Biochemist: The target is 2-amino-4-hydroxy-6-hydroxymethyldihydropteridine pyrophosphokinase from Helicobacteraceae, and the binder is a nanobody, numbered sequentially.

Target: MIIAPLGENRALCYDKFFPSPFRPSSKRYEVVIGVGGNLGEVPRSLQGLFRALQKAKRVDIISTSPLYYNPAFGYTEQAPFYNATMRLGWSGGYGEFFAYTSYLERRFGRPRKRAFKNAPRSLDIDILFFDGMKIKTPSLTIPHPCWAERDFVLIPLMLDS

Starting design: EVQLLESGGGLVQAGDSLRLSCAASGRSIELYAMGWFRQAPGKEREFVAAINWFVGITYYADSVKGRFTISRDNAKNTVYLQMNSLKPEDTAIYYCAAHSNILLPNPESMGGAHYWGQGTQVTVSS

Co-folded model of the target and the binder:
């Protein structure tokens, strides 16, 4: 993994899959997700996520950003975060995609051993955009309501080509 | 895939205005930064204008700033270039481009765009 420091305990990190170069997709929908976490070996979990998406029949990986390493803000004792964006082709609907990302969070985000009840997850997946759709349900808002307010989304998104 | 189709080119006199259109099909351009390039005979393709969609920030080459305006109509999946006060040196083939980096942190990066139209000719006589 190649590390390019940005100051203030921030860095861009480059591995086998983050970034990945643009490849077009013929799937019906193009979607953008934010992925990240701060528990366990997050870069390894993201590599596992990438491999699972490569094998999924309903998904094409169009591109990914580098990993953005960023500290928890302020005086918190939280571990540093790794964040990235992924651009995907998807053949289903947005409801099915939301269920699929929830499944992926459980598969790649939960530690193999639980330290205690309700242990924090090591991986979160946010749906940032689902094609040009505007979707607002009780459980899902697309575009993601905070995407433009978060540097851990904006910085990877600027580098996802 | 995104397909881009330019229209609105033609032969005009210096001082005239033209409006170019770039209709996109296949996918929404909402996830793409959009731009215009031009190529005059015997010259390299040069950047003209770009717009990132979700922030609405626009970029212009110095040679067209104040005369040209890029805009978009999301309902029509179309990008426009309004060209005012045209000069003979604006004569070129104008190309529409779409880049997957919707934020477009560097407007010169549009040269690496993933989708290009076939172009529309603009000729400005003196």

How does it sit?

Structural biologist: All the structures and binding effects here are computed, not measured. In CDR1, Arg27 and Tyr32 make polar contacts with target Glu30, while Leu31 lies against target Phe129 and Asp131. CDR2's Phe54 meets target Trp147. CDR3 covers the target's helical Leu154, Leu157 and Met158, and its loop residue Phe22. This design is our reference until a mutant improves on it.

Biochemist: True or false: with S28T+L31H, the nanobody binds less well than the reference.

Structural biologist: True, far less well by prediction, with no reliable pose. Binder Ser28 has no steady contact, but Leu31 packs against target Phe129 and hydrogen-bonds through its backbone to target Arg87. Polar histidine may suit that spot poorly, though the substitutions aren't separated.

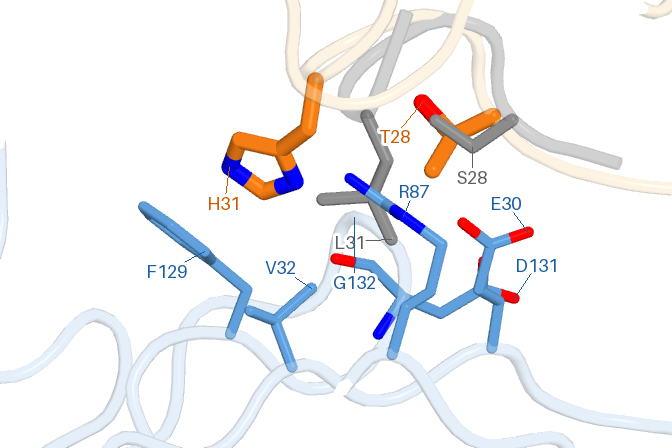
L31H and S28T near target Arg87, Phe129 and Asp131, with old side chains gray, new ones orange and target residues blue. The close-ups each come from a single predicted structure, whose polar contacts are dashed; the discussion ignores those that don't recur across predictions.

Biochemist: Is Y32M+H114R harmful or helpful?

Structural biologist: Very harmful, apparently: the prediction finds no convincing placement. Methionine lacks the hydroxyl that binder Tyr32 offers target Glu30, and arginine replaces the ring that binder His114 rests on target Phe22. Either loss could matter.

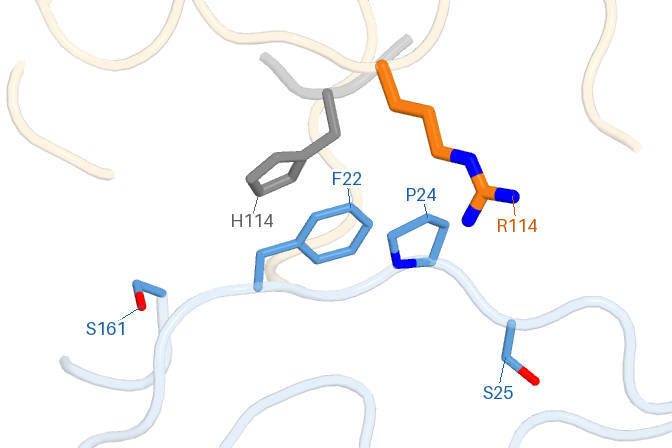
H114R beside target Phe22 and Ser161.

Biochemist: Does Y32I+F54I weaken the interaction?

Structural biologist: Yes, the predicted interaction is much weaker, and the pose uncertain. Isoleucine's side chain can't hydrogen-bond to target Glu30 as binder Tyr32 does, and may fit target Trp147 less well than the flat ring of Phe54.

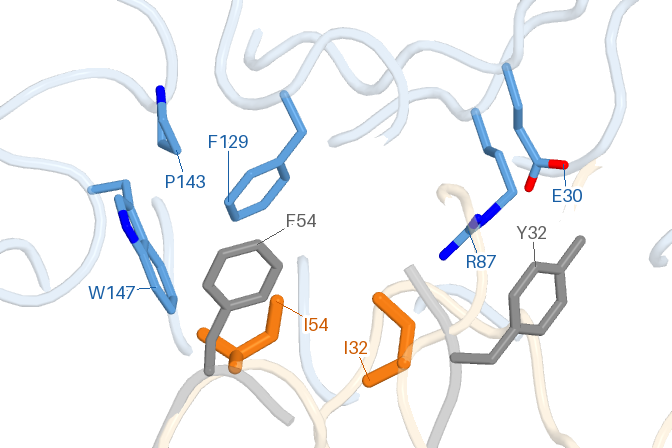
F54I and Y32I laid onto the reference pose, near target Glu30 and Trp147.

Biochemist: Does R27H+L103V strengthen binding?

Structural biologist: Yes, it strengthens predicted binding, and becomes the reference. Binder His27 trades arginine's salt bridge with target Glu30 for a hydrogen bond, and adds packing on target Tyr29. Binder Ser28 now engages target Asp131, and binder Glu1 bonds backbone to backbone with target Ser25. Val103 keeps only target Met158 from leucine's contacts, so I suspect the gain lies around CDR1.

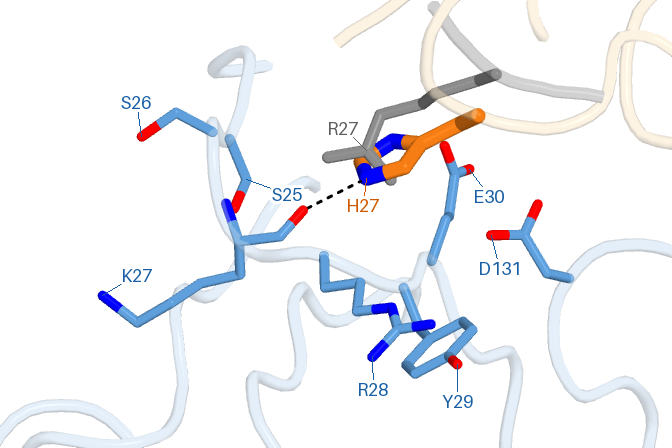
R27H among target Lys27, Tyr29, Glu30 and Asp131.

Biochemist: Is binding worse or better with E30H+V103M?

Structural biologist: Neither; the prediction is about unchanged, so the reference stays. Binder Met103 reaches target Leu154 and Leu157 as well as Met158. However, the binder's own Glu30 gives up a salt bridge to target Lys134, its replacement resting on Gly132, and CDR1 loses hydrogen bonds to target Glu30 and Asp131. The effects may cancel.

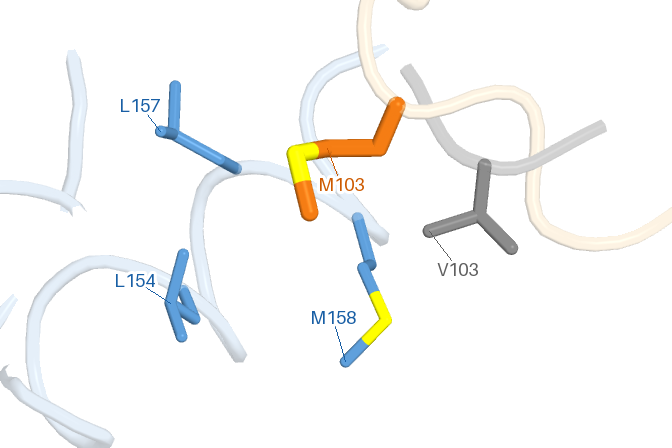
V103M against target Leu154, Leu157 and Met158.

Biochemist: True or false: F54Y+S100A+I102L binds less well than the reference.

Structural biologist: False; it is predicted to bind about as well, and isn't kept. Binder Ala100 preserves serine's packing on target Phe22 and backbone bond to Arg87, so the hydroxyl looks dispensable. Binder residue 102 shifts from target Leu157 and Met158 to Phe129, while Tyr54 leaves target Trp147 and only grazes Ala148 and Leu154.

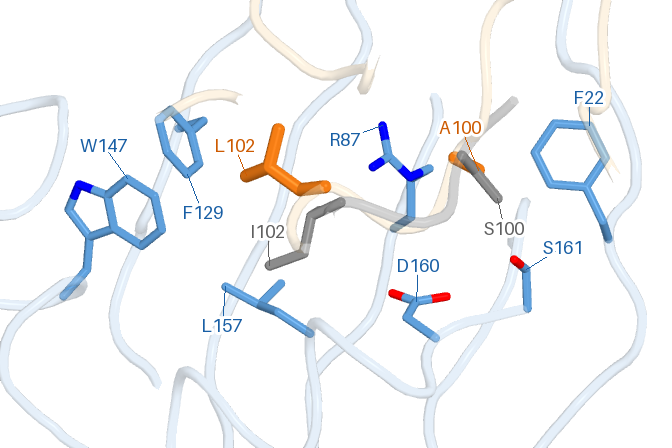
S100A and I102L near target Phe22, Arg87, Phe129 and Leu157.

Biochemist: Is Y115R harmful or helpful?

Structural biologist: Strongly harmful, according to the prediction, which no longer settles on a pose. Binder Tyr115 lies against target Phe22 and Pro24. Those nonpolar rings probably favor an aromatic partner over a flexible, charged one.

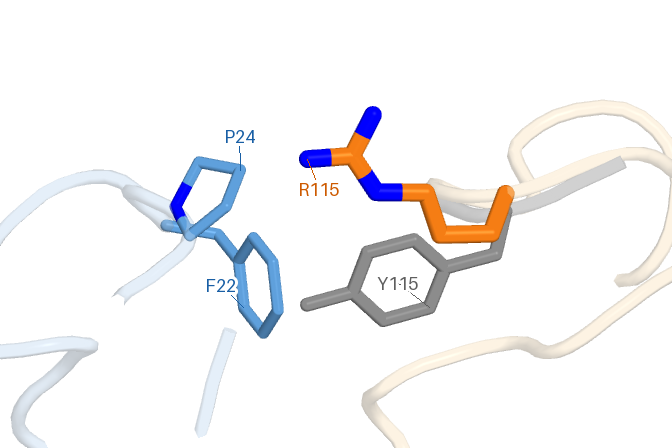
Y115R laid onto the reference pose, beside target Phe22 and Pro24.

Biochemist: Does W53G+V55L+N106S weaken the interaction?

Structural biologist: No, the modelled interaction tightens, making this the reference. Binder Trp53 packs on target Phe129 and Trp147, whereas glycine makes no steady contact. But Leu55 reaches target Trp147, which valine doesn't, and binder Phe54 now meets target Phe129 and Pro143. Removing the bulky indole may let its neighbors settle in. Binder position 106 has no lasting contact either way.

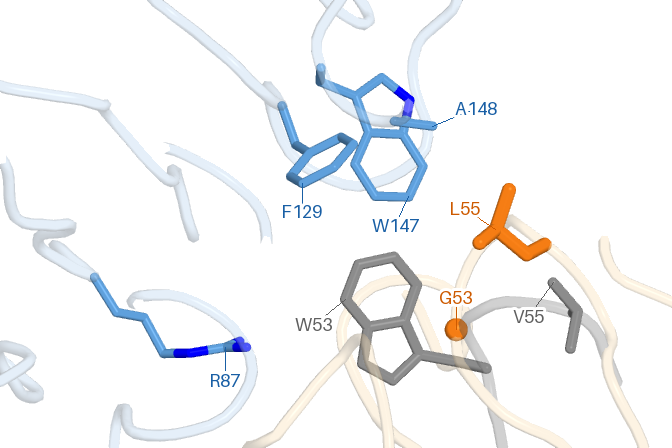
W53G and V55L near target Phe129, Trp147 and Ala148.

Biochemist: Does L31Y+H114F strengthen binding?

Structural biologist: No, predicted binding gets far weaker, without a dependable pose. Tyrosine may be too large where binder Leu31 fits among target Glu30, Phe129 and Asp131. Phenylalanine keeps a ring for target Phe22, but can't reproduce the hydrogen bond from binder His114 to the backbone of target Ser161.

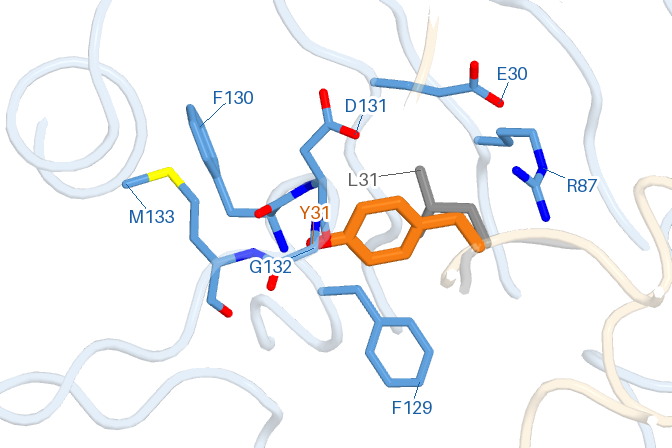
L31Y laid onto the reference pose, among target Glu30, Phe129 and Asp131.

Biochemist: Is binding worse or better with S28Y+F54Y+N101M?

Structural biologist: Far worse in the prediction, and the placement is unreliable. Tyrosine could crowd target Asp131, which binder Ser28 sits against, and methionine forfeits the hydrogen bond from binder Asn101 to the backbone of target Met158. F54Y was tolerated in an earlier mutant, but CDR2 has since repacked, so it remains a suspect too.

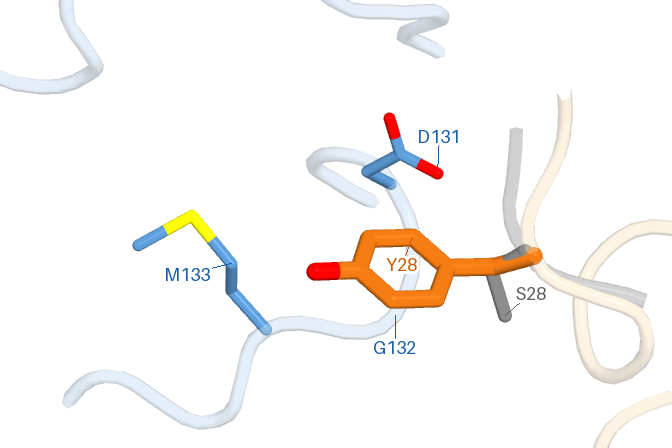
S28Y laid onto the reference pose, by target Asp131, Gly132 and Met133.

Biochemist: True or false: with H114N alone, the nanobody binds less well.

Structural biologist: True, the computed loss is large, and no trustworthy pose emerges. Binder His114 both packs on target Phe22 and hydrogen-bonds to the Ser161 backbone. Asparagine can form hydrogen bonds too, so histidine's ring or reach probably matters.

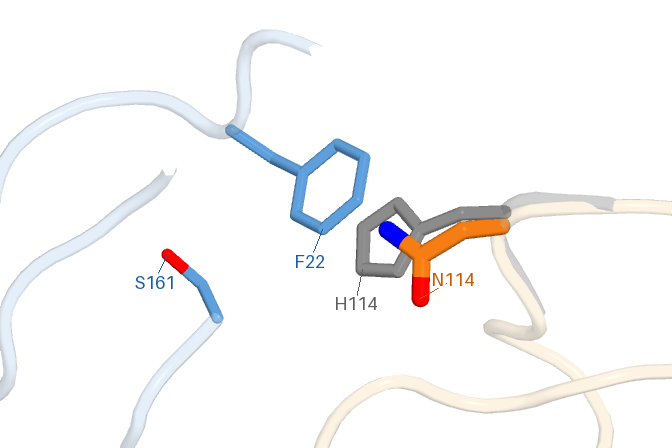
H114N laid onto the reference pose, near target Phe22 and Ser161.

Biochemist: Is N52S harmful or helpful?

Structural biologist: Helpful, apparently; predicted binding improves, and this becomes the reference. Neither side chain steadily touches the target, and binder Glu30 even loses its salt bridge to target Lys134. The contacts don't explain the gain, though an effect on CDR2's shape is conceivable.

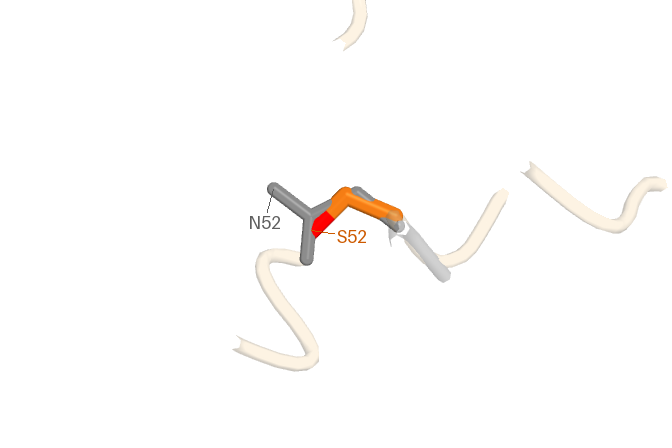
N52S, with no target residue close enough to be drawn.

Biochemist: Does H27V+S100H+P105Y weaken the interaction?

Structural biologist: Yes, it greatly weakens the predicted interaction and leaves the pose in doubt. Valine can't supply the hydrogen bond that binder His27 now makes to target Asp131. Bulky rings also replace binder Ser100, against target Phe22, and Pro105, against target Met158. Any of these could be responsible.

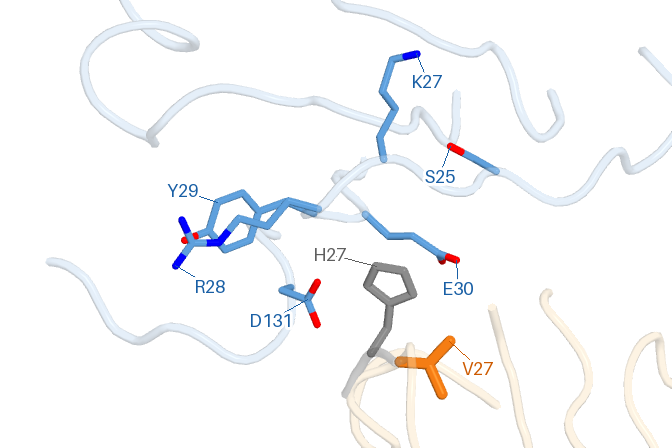
H27V laid onto the reference pose, near target Tyr29, Glu30 and Asp131.

Biochemist: Does Y32W+N101R+Y115I strengthen binding?

Structural biologist: No, modelled binding falls sharply, with no credible placement. Tryptophan may not fit where binder Tyr32 packs on target Glu30 and Arg87. Arginine is much longer than binder Asn101, which bonds to the target's Met158 backbone, and Ile115 takes a ring away from target Phe22. The blame can't be divided.

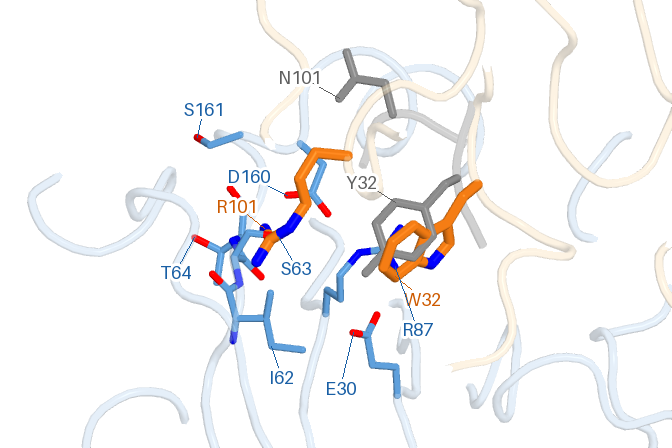
N101R and Y32W laid onto the reference pose, near target Glu30, Arg87 and Asp160.

Biochemist: Is binding worse or better with P105M?

Structural biologist: Neither; predicted binding is essentially unchanged, and we keep proline. Both side chains pack on target Met158, so this nonpolar contact seems undemanding about shape. Binder Tyr32 also gains contact with target Phe22, without evident benefit.

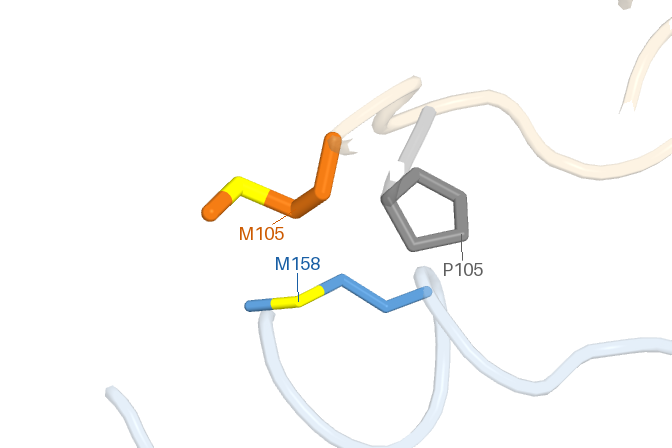
P105M against target Met158.

Biochemist: True or false: H27R+V103G+H114N binds less well than the reference.

Structural biologist: True, much less well by prediction. Binder Arg27 restores the salt bridge with target Glu30 but leaves Tyr29 and Asp131. Gly103 hardly reaches target Met158, where valine covers both it and Leu157. Asn114 still touches target Phe22 but lacks the Ser161 bond, and that substitution is already costly alone.

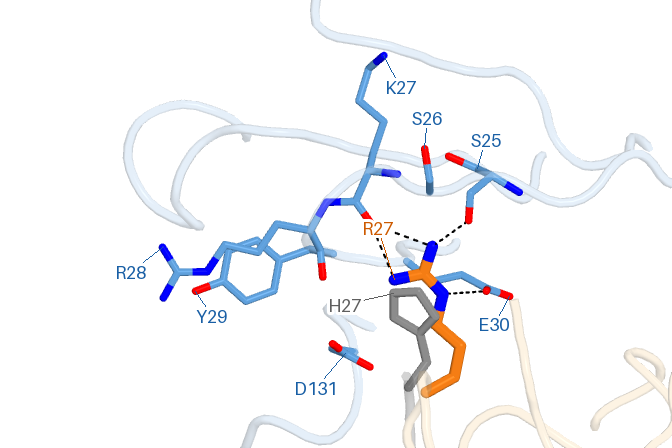
H27R among target Ser25, Lys27, Arg28 and Glu30.

Biochemist: Is S28P+L55F harmful or helpful?

Structural biologist: Very harmful, the prediction says. Binder Pro28 packs on target Asp131 and Gly132, but lacks a backbone NH and loses serine's hydrogen bond to Asp131. Binder His27 also loses packing on that aspartate, as do Leu31 and Tyr32 on target Glu30. Phe55 keeps leucine's contacts with target Trp147 and Ala148, so proline is the likelier cause, though unproven.

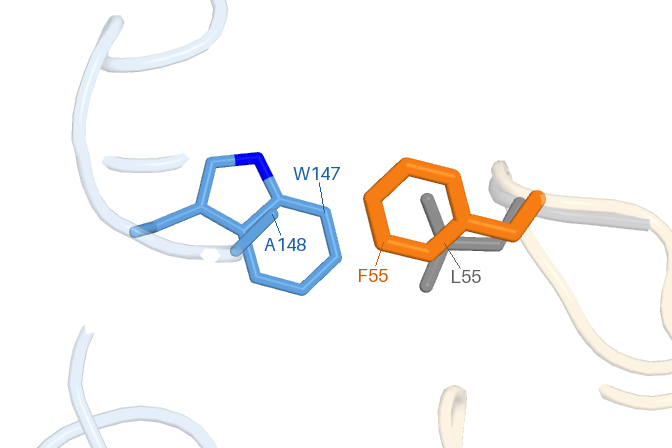
L55F beside target Trp147 and Ala148.

Biochemist: Which design comes out best overall?

Structural biologist: The one carrying R27H+N52S+W53G+V55L+L103V+N106S. It is predicted to bind far better than the start, with a confidently modelled interface.

Final design: EVQLLESGGGLVQAGDSLRLSCAASGHSIELYAMGWFRQAPGKEREFVAAISGFLGITYYADSVKGRFTISRDNAKNTVYLQMNSLKPEDTAIYYCAAHSNIVLPSPESMGGAHYWGQGTQVTVSS

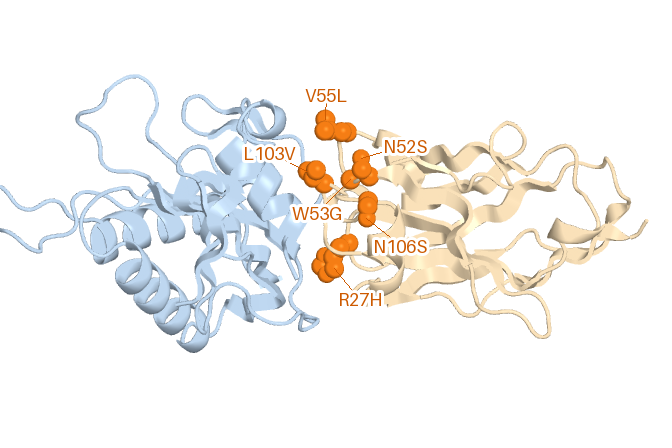
The whole final complex, with the target pale blue, the binder pale orange and side chains that differ from the start as orange spheres.

Biochemist: So what does this target want from a binder?

Structural biologist: In CDR1, the predictions favor hydrogen-bonding partners for target Glu30 and Asp131: His27, Tyr32 and the backbone of a small residue at 28, with Leu31 packed on target Phe129. In CDR2, they favor nonpolar Phe54 and Leu55 against target Trp147, alongside small residues at 52 and 53. In CDR3, they favor a small residue at 100, Asn101 for the target's Met158 backbone, and nonpolar side chains at 102, 103 and 105 for target Phe129, Leu157 and Met158. Much of this rests on substitutions made together.

The firmest evidence is for binder His114 and Tyr115 beside target Phe22, where single substitutions bring large predicted losses. Avoid asparagine at 114 and arginine at 115 and, more tentatively, proline or bulk at 28, rings at 31, replacing Tyr32, and glycine at 103. Extra contact alone isn't enough: the predictions favor side chains that fit while preserving their neighbors' hydrogen bonds and packing.